Nanobody substitutions against a response regulator receiver domain

The binder, a nanobody, covered one face of a helix, a neighbouring strand and the edge of a second helix on its target, a response regulator receiver domain-containing protein from the Rhizobium/Agrobacterium group. This surface mixed hydrophobic and acidic side chains. All structures and outcomes here came from computer prediction, not from experiment.

Target sequence: MENLKPCQKVLIVEDQYLIAMMIEDAVISAGFDVCGMAACRQDAVDLFDETDIALVDVNLRDSKTGPDIGAELAAAGKTVIFMTGNPE

Starting nanobody: EVQLQASGGGLVQPGGSLRLSCAASGIISKIKILSWYRQAPGKQREVVATISDDGDTEYQDSVEGRFTISRDMAKNTVYLQMNSLKPEDTAVYFCNARLGYSAADVYWGQGTQVTVSS

Backbone model:
């Protein structure tokens, strides 16, 4: 429906596949492209060059991994948005 | 390089059952995740169930306990057993394969229609 060109490419960092796919569907419906989904640091690093925006779940099974991935993406000049179920 | 052929849809009464099949061909040894999605008229496409290459399964809340995703490695086929069907399950169902985490490695099958109506 929306044709936003050039589209921003979104990386989804989430280790629960169903949740990642639900986020992917929402991102596409909002008019963005998804460059991929990463469940761990190495998969995320492999996609950095294709990424404009990263949606990073802070509630990964290893709670240290999300913030570390976010910091690396930010150091690479990417926009990072953290996803959390914690309202505070 | 993965081809997916979904089948098994049909018309069924509420409370009934259907089993969807999705046959995969091509470079299937690299498939990491197989999934079923559905799209009801006027609604967004939504993921229903996933099965990973290590056999781990996940389900959307609305179908958990009623639907079972499974895989036959010998036939390279993924199934969706749908029990206790409700009118709200009416949709076109699609299978999906992911060979890795890049969006370039995602493949879709053609849809199969499931209609639940009395």
């Amino acid at each position: 429906m929306e044709n936003l060109k050039p589209c921003q490419k979104v990386l989804i960092v989430e280790d629960q596949y169903l949740i990642a796919m639900m986020i992917e569907d929402a991102v596409i419906s909002a008019g963005f492209d998804v460059c991929g989904m990463a469940a761990c640091r190495q998969d995320a690093v492999d996609l950095f060059d294709e990424t404009d925006i990263a949606l990073v779940d802070v509630n990964l099974r290893d709670s240290k991994t999300g913030p570390d991935i976010g910091a690396e993406l930010a150091a690479a000049g990417k926009t990072v948005i953290f996803m959390t179920g914690n309202p505070e | 390089e993965v081809q997916l052929q979904a089948s098994g849809g049909g018309l069924v009464q509420p409370g009934g059952s259907l089993r969807l099949s999705c046959a995969a061909s091509g470079i299937i040894s690299k498939i990491k995740i197989l999934s079923w999605y559905r799209q009801a008229p006027g609604k967004q496409r939504e993921v229903v169930a996933t099965i990973s290459d290590d056999g781990d399964t996940e389900y959307q809340d609305s179908v958990e306990g009623r639907f079972t995703i499974s895989r036959d490695m010998a036939k390279n086929t993924v199934y969706l057993q749908m029990n206790s069907l409700k009118p709200e399950d009416t949709a076109v169902y699609f299978c999906n394969a992911r060979l890795g985490y890049s969006a370039a490695d995602v493949y879709w099958g053609q849809g199969t229609q499931v209609t639940v109506s009395s």

Residues are numbered sequentially along each chain, not by an antibody scheme. Substitutions were always in the binder. Each variant was built on and compared with the reference, the best design up to that point, beginning with the starting nanobody.

Variant 1. Y101→E and S102→N in CDR3 left predicted binding about level with the reference. E101 kept the backbone hydrogen bond to target M37 but put a negative charge near target D43, while binder R98 lost its packing on target M21. N102 hydrogen-bonded to target E50, which serine had only brushed. Gains and losses may have cancelled, and the reference stayed.

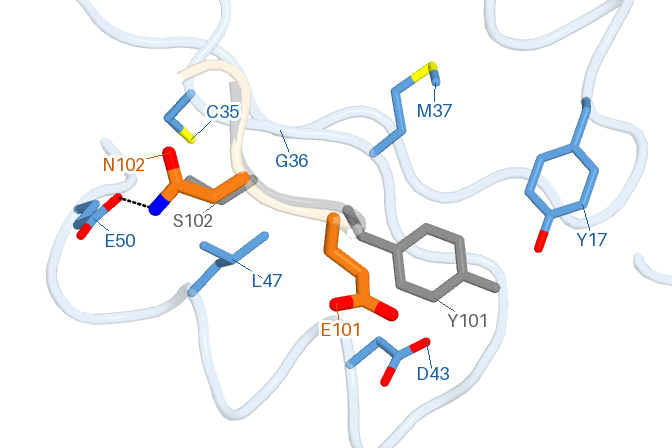
Y101→E and S102→N near target M37, D43 and E50, with old side chains gray, new ones orange and target residues blue. Only one of the repeated predictions is pictured each time, with dashes for its possible hydrogen bonds; the discussion ignores those that don't recur across predictions.

Variant 2. With E58→L in CDR2 and S102→R in CDR3, the nanobody was a weaker predicted binder. E58 had packed on target L18 and hydrogen-bonded to the backbone of target Y17 and L18, which a leucine side chain cannot do. The variant could not be placed reliably, and neither substitution could be singled out.

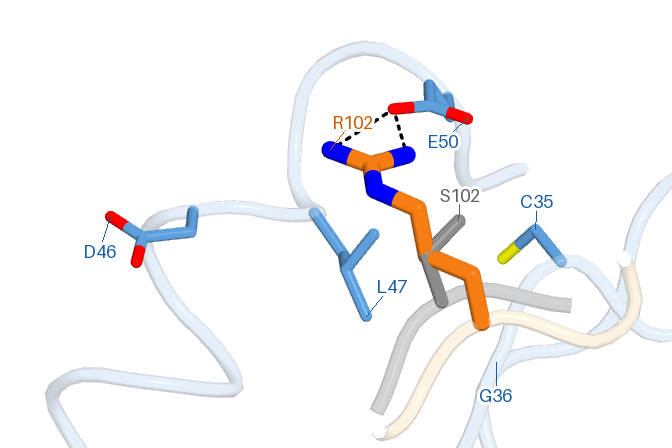
S102→R beside target C35, G36, L47 and E50.

Variant 3. The binder was altered by R98→L and Y101→T in CDR3, and its predicted grip loosened greatly. R98 had formed a salt bridge with target E24 and packed on target M21 and M37, while Y101 had rested on target D43. Leucine could not supply that salt bridge, a plausible cause, but no dependable model of the complex emerged to show it.

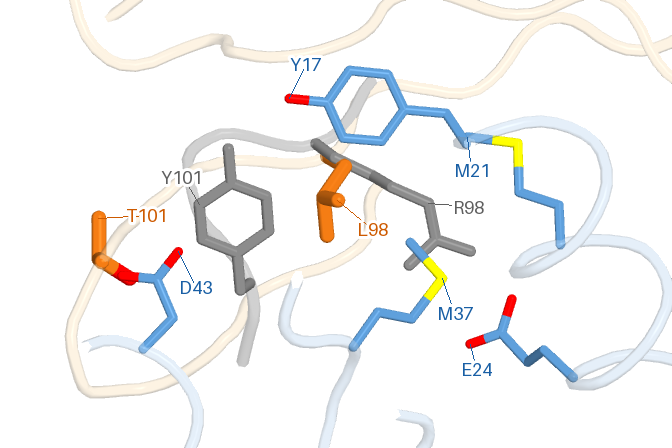
R98→L and Y101→T laid onto the reference pose, near target M21, E24, M37 and D43.

Variant 4. Once I33→V in CDR1 and Y59→D in CDR2 were introduced, the binder was predicted to bind more tightly. V33 packed on target Y17 and M21 as isoleucine had, and position 59 still only grazed target L18. Binder Q60 gained packing on target M22, perhaps through a small shift in seating, though neither substitution could be credited alone. This became the reference.

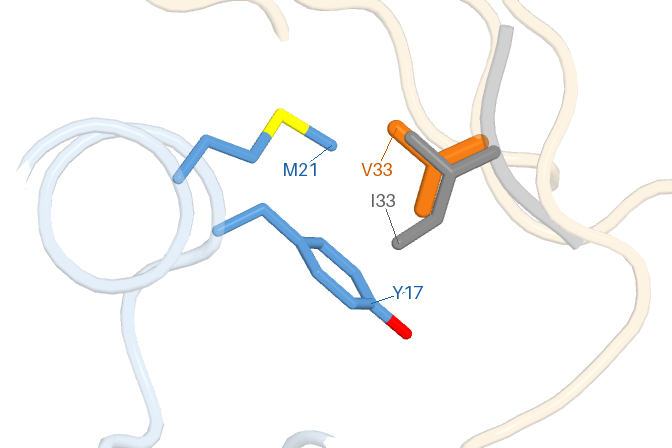
I33→V against target Y17 and M21.

Variant 5. With D59→L in CDR2 and A103→H in CDR3, the target was engaged worse in the prediction. A103 had packed on target C35 and paired with its backbone, whereas histidine only skimmed that area. L59 remained peripheral. Binder E58 gained contacts with target Q16 and Y17, but V47 lost its backbone hydrogen bond to target D25 and Q60 left target M22. The bulkier histidine may have displaced the loop, though it was not tested alone.

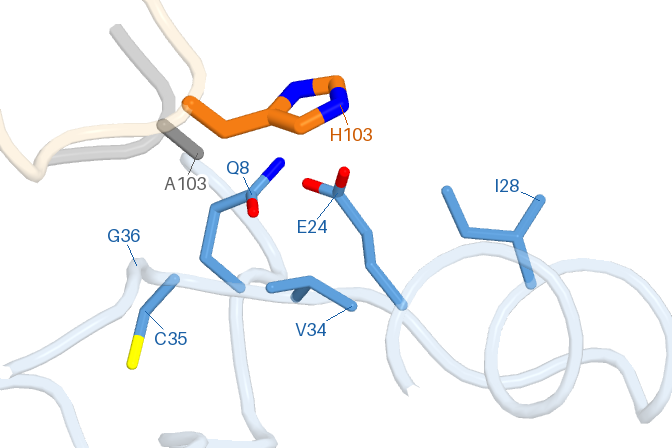
A103→H near target E24, I28, V34, C35 and G36.

Variant 6. V33→D in CDR1 and S52→N in CDR2 brought predicted binding down. Both old residues had packed on target Y17, and V33 on target M21 too; their replacements hardly reached the tyrosine. Binder T50 and Q60 also lost packing on target L18 and M22, respectively. A carboxylate probably suited this hydrophobic patch poorly, but the asparagine may have contributed.

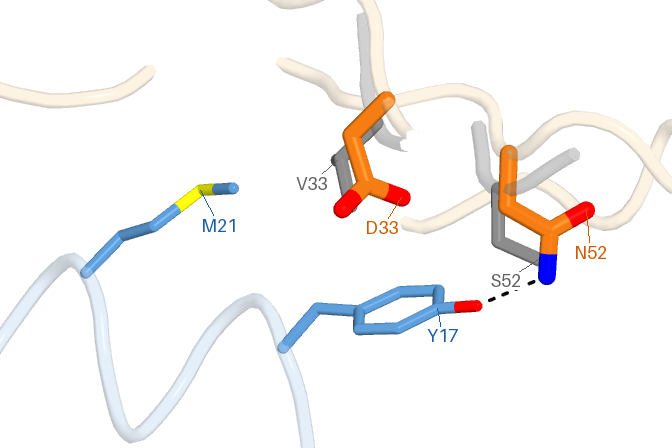
V33→D and S52→N beside target Y17 and M21.

Variant 7. The R98→F variant was a far weaker predicted binder, with no reliable placement on the target. Phenylalanine could in principle pack against target M21 and M37, but could not pair with target E24. This lone substitution, taken with variant 3, suggested that hydrophobic bulk was no replacement for arginine's charge and reach.

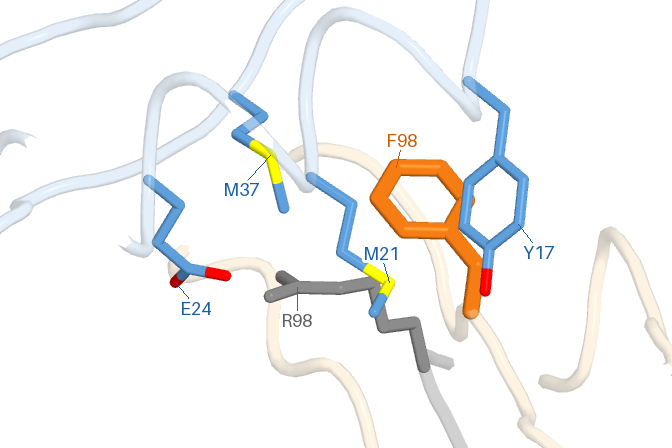
R98→F near target Y17, M21, E24 and M37.

Variant 8. The binder was altered by S35→W in CDR1, which loosened its predicted hold. Tryptophan packed on target M21 as serine had, but binder T50 lost that methionine. Hydrogen bonds from binder V47 to target D25 and from Y101 to target D46 also disappeared. The large ring probably propped the surfaces apart.

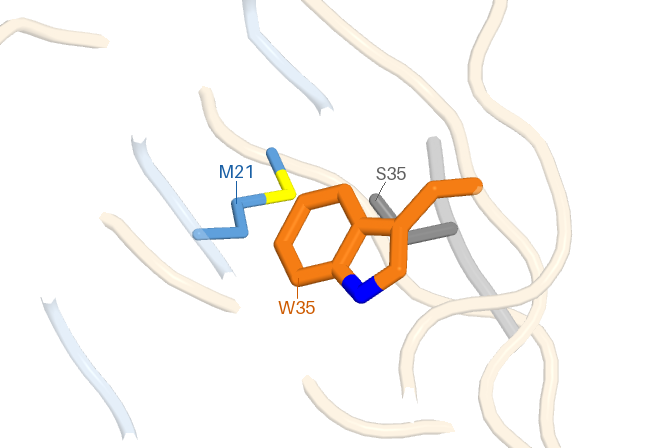
S35→W against target M21.

Variant 9. Once E58→Y and Y101→I were introduced, the binder was expected to bind far more loosely. E58 had packed on target L18 and hydrogen-bonded to its backbone. Y101 had lain across target D43, D46 and L47, hydrogen-bonding to D46. Both ends of the interface changed together, and the variant's pose was too uncertain to apportion the loss.

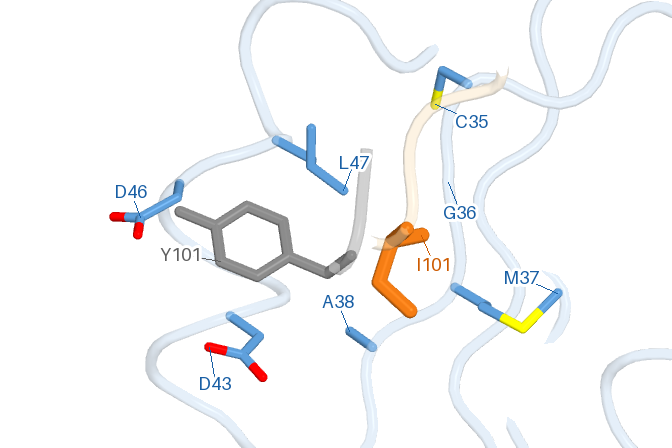
Y101→I laid onto the reference pose, near target M37, D43, D46 and L47.

Variant 10. With Y101→A in place, the target was predicted to be engaged better than by the reference. Alanine gave up the contacts with target D46 and L47 but kept the backbone hydrogen bond to target M37 and the packing on target D43. The backbone pairing therefore seemed to matter more than the ring, and a small side chain may have let it settle more easily. This became the reference.

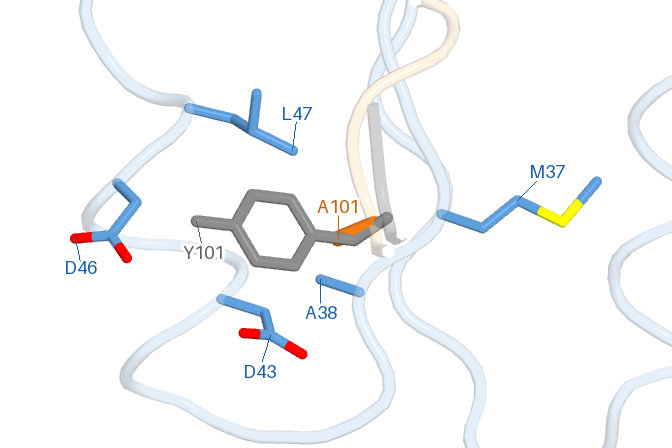
Y101→A near target M37, D43, D46 and L47.

Variant 11. S52→Y in CDR2 lowered predicted binding. Tyrosine kept the packing on target Y17 and added a hydrogen bond to its backbone. However, binder V33, V47 and T50 lost packing on target M21, M22 and L18, respectively. The local gain apparently came at the expense of the fit along the helix.

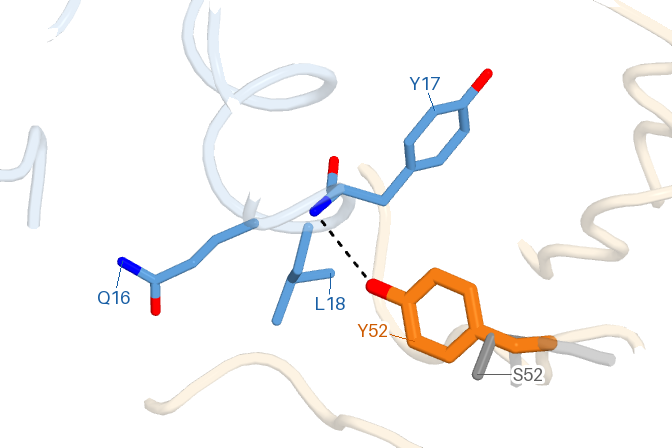
S52→Y beside target Q16, Y17 and L18.

Variant 12. With S52→G and S102→N, the nanobody was about as effective a predicted binder as the reference, which was kept. Glycine gave up the packing on target Y17, while N102 packed on target L47, which serine had only brushed. Either both contacts were minor or one offset the other.

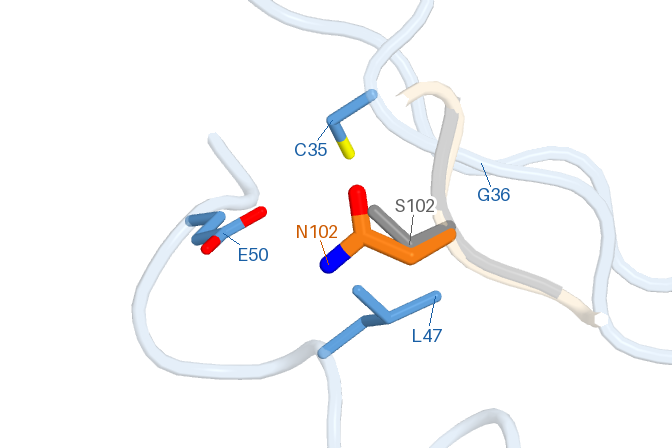
S102→N near target C35, G36, L47 and E50.

Variant 13. The binder was altered by A103→V, and its predicted grip stayed about as it was. Valine kept both the packing and the backbone hydrogen bond at target C35, unlike the histidine of variant 5. There seemed to be room for a modestly larger side chain but no reward, and alanine stayed.

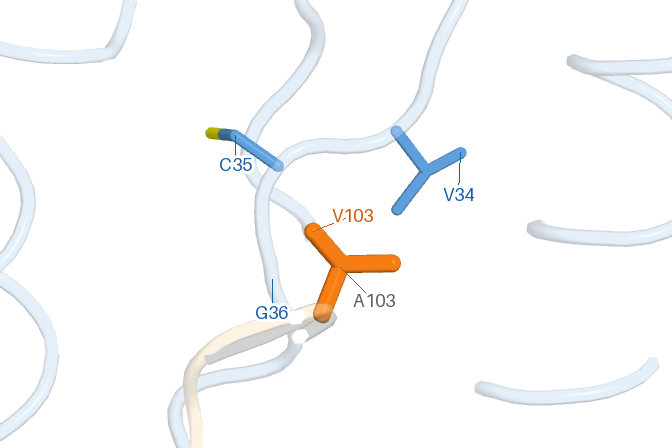
A103→V beside target V34, C35 and G36.

Variant 14. Once E58→Y and A101→Y were introduced, the binder was predicted to bind much more loosely, and no trustworthy pose was found. Restoring Y101 undid the gain of variant 10, but earlier designs had docked with that residue. The variant differed from variant 4 only at position 58, which pointed to a poor fit for tyrosine where glutamate had met target L18.

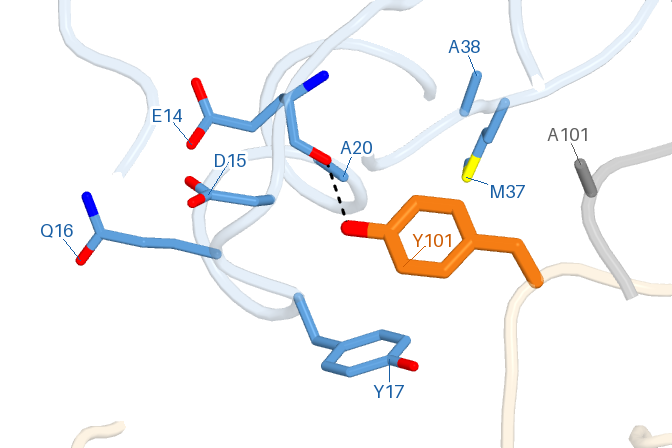
A101→Y with target residues including Y17, M37 and A38.

Variant 15. With S35→T in place, the target was engaged about equally well in the prediction. Threonine packed on target M21 just as serine had. An extra methyl group apparently fitted where tryptophan had been disruptive, but it brought no advantage and serine stayed.

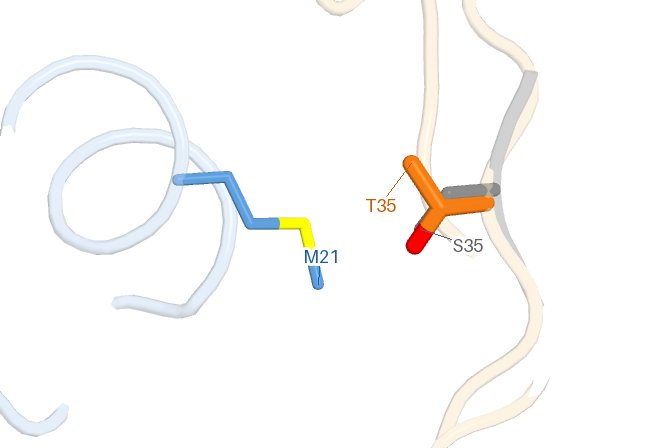
S35→T against target M21.

Variant 16. E58→Y and A101→Q sent predicted binding sharply down. The reference's contacts, E58 with target L18 and A101 with target M37 and D43, could not be followed because the variant's placement was unreliable. Tyrosine at 58 was the common feature with variants 9 and 14 and thus the likelier cause, though glutamine may have added to it.

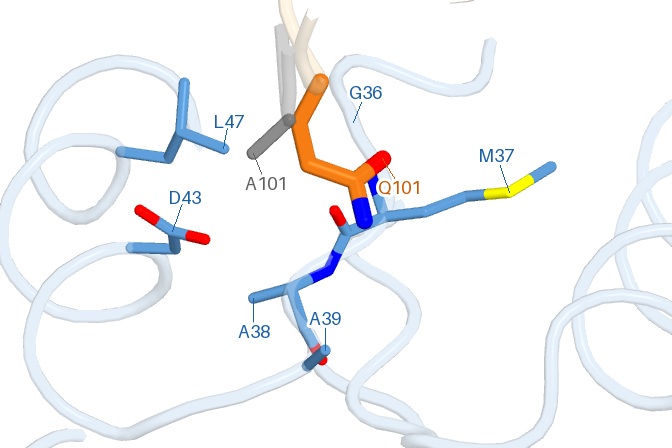
A101→Q laid onto the reference pose, near target M37, D43 and L47.

Variant 17. The A101→V variant was a weaker predicted binder than the reference. Valine kept the backbone hydrogen bond to target M37 and the packing on target D43, and added packing on target M37 and L47. These contacts did not explain the loss. As with tyrosine, touching more of the target was no improvement over alanine.

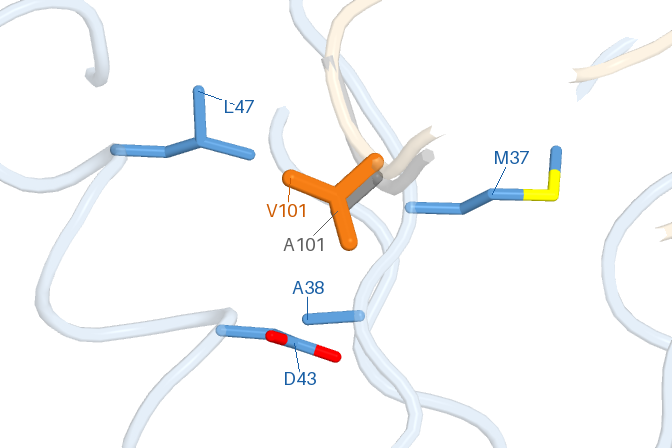
A101→V near target M37, A38, D43 and L47.

Variant 18. The binder was altered by E58→L and A101→P, leaving its predicted hold about the same. L58 packed on target L18 without glutamate's hydrogen bond, compact P101 reproduced alanine's contacts, and binder R98 gained packing on target Y17. The hydrogen bond at 58 thus seemed dispensable here, casting some suspicion on S102→R in variant 2, although the backgrounds differed. The reference stayed.

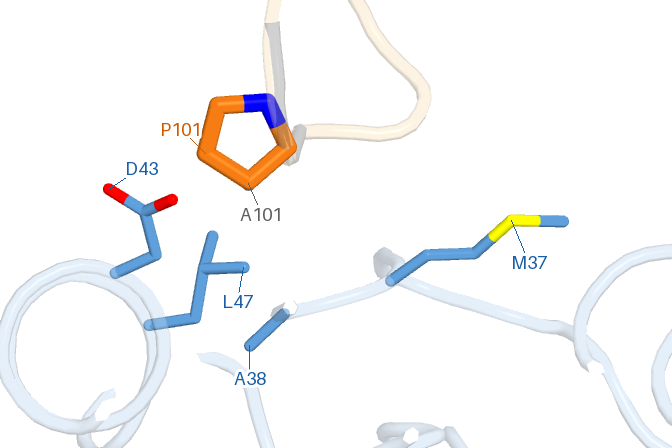
A101→P near target M37, A38, D43 and L47.

Variant 19. Once T50→F in CDR2 and A104→R in CDR3 were introduced, the binder was predicted to bind more tightly. F50 extended threonine's packing on target L18 and M21 to target Y17. R104 formed a salt bridge with target E50, where alanine had made no lasting contact. Binder Y37 gained packing on target D25, while V33 and S35 left target M21 and E58 lost its hydrogen bond to target L18. Either the aromatic packing or the charge pair could have driven the gain, and both were kept.

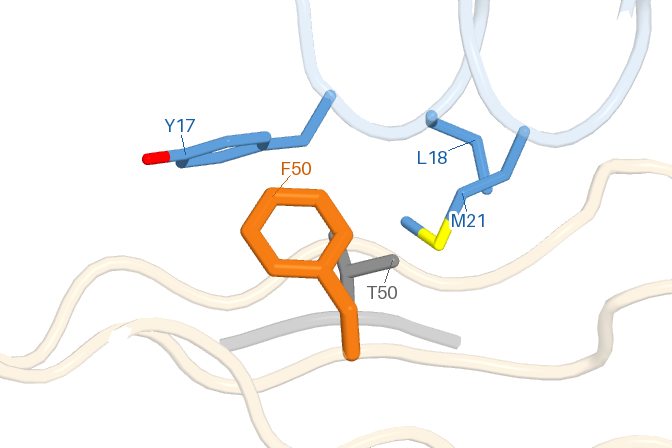
T50→F against target Y17, L18 and M21.

Variant 19 was the best design overall, carrying I33→V, T50→F, Y59→D, Y101→A and A104→R. It was predicted to bind far better than the starting nanobody, with moderate confidence in the modelled interface.

Final nanobody: EVQLQASGGGLVQPGGSLRLSCAASGIISKIKVLSWYRQAPGKQREVVAFISDDGDTEDQDSVEGRFTISRDMAKNTVYLQMNSLKPEDTAVYFCNARLGASARDVYWGQGTQVTVSS

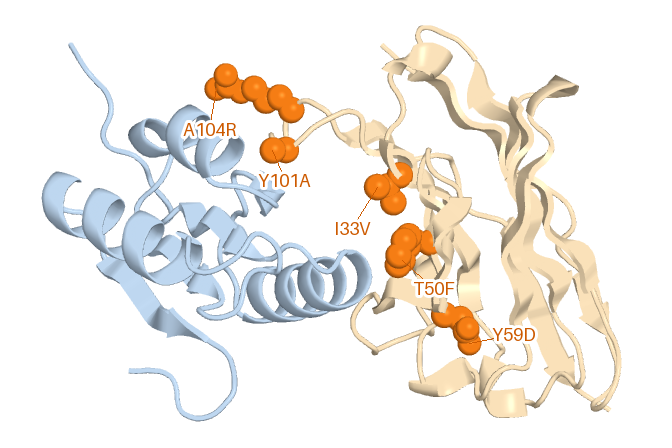
The final complex, with the target pale blue, the binder pale orange and side chains that differ from the start as orange spheres.

The predictions favored hydrophobic cover for target Y17, L18, M21 and M22, supplied by binder V33, V47 and F50, with Q60 alongside. They also favored arginines facing the target's acidic residues. R98 on target E24 had the clearest support. Framework R45 on target D25 was never varied, and R104 on target E50 arrived only together with F50. In CDR3, they favored backbone pairing of binder 101 and 103 with target M37 and C35, with alanine at 101 and alanine or valine at 103. Small side chains suited binder 35 and 52, and glutamate or, in one pairing, leucine suited 58.

The predictions disfavored hydrophobic replacements for R98, large aromatics at binder 35, 52 and 58, and valine or tyrosine in place of A101. Aspartate at 33, histidine at 103 and arginine at 102 were also suspect, though each was seen only alongside another substitution.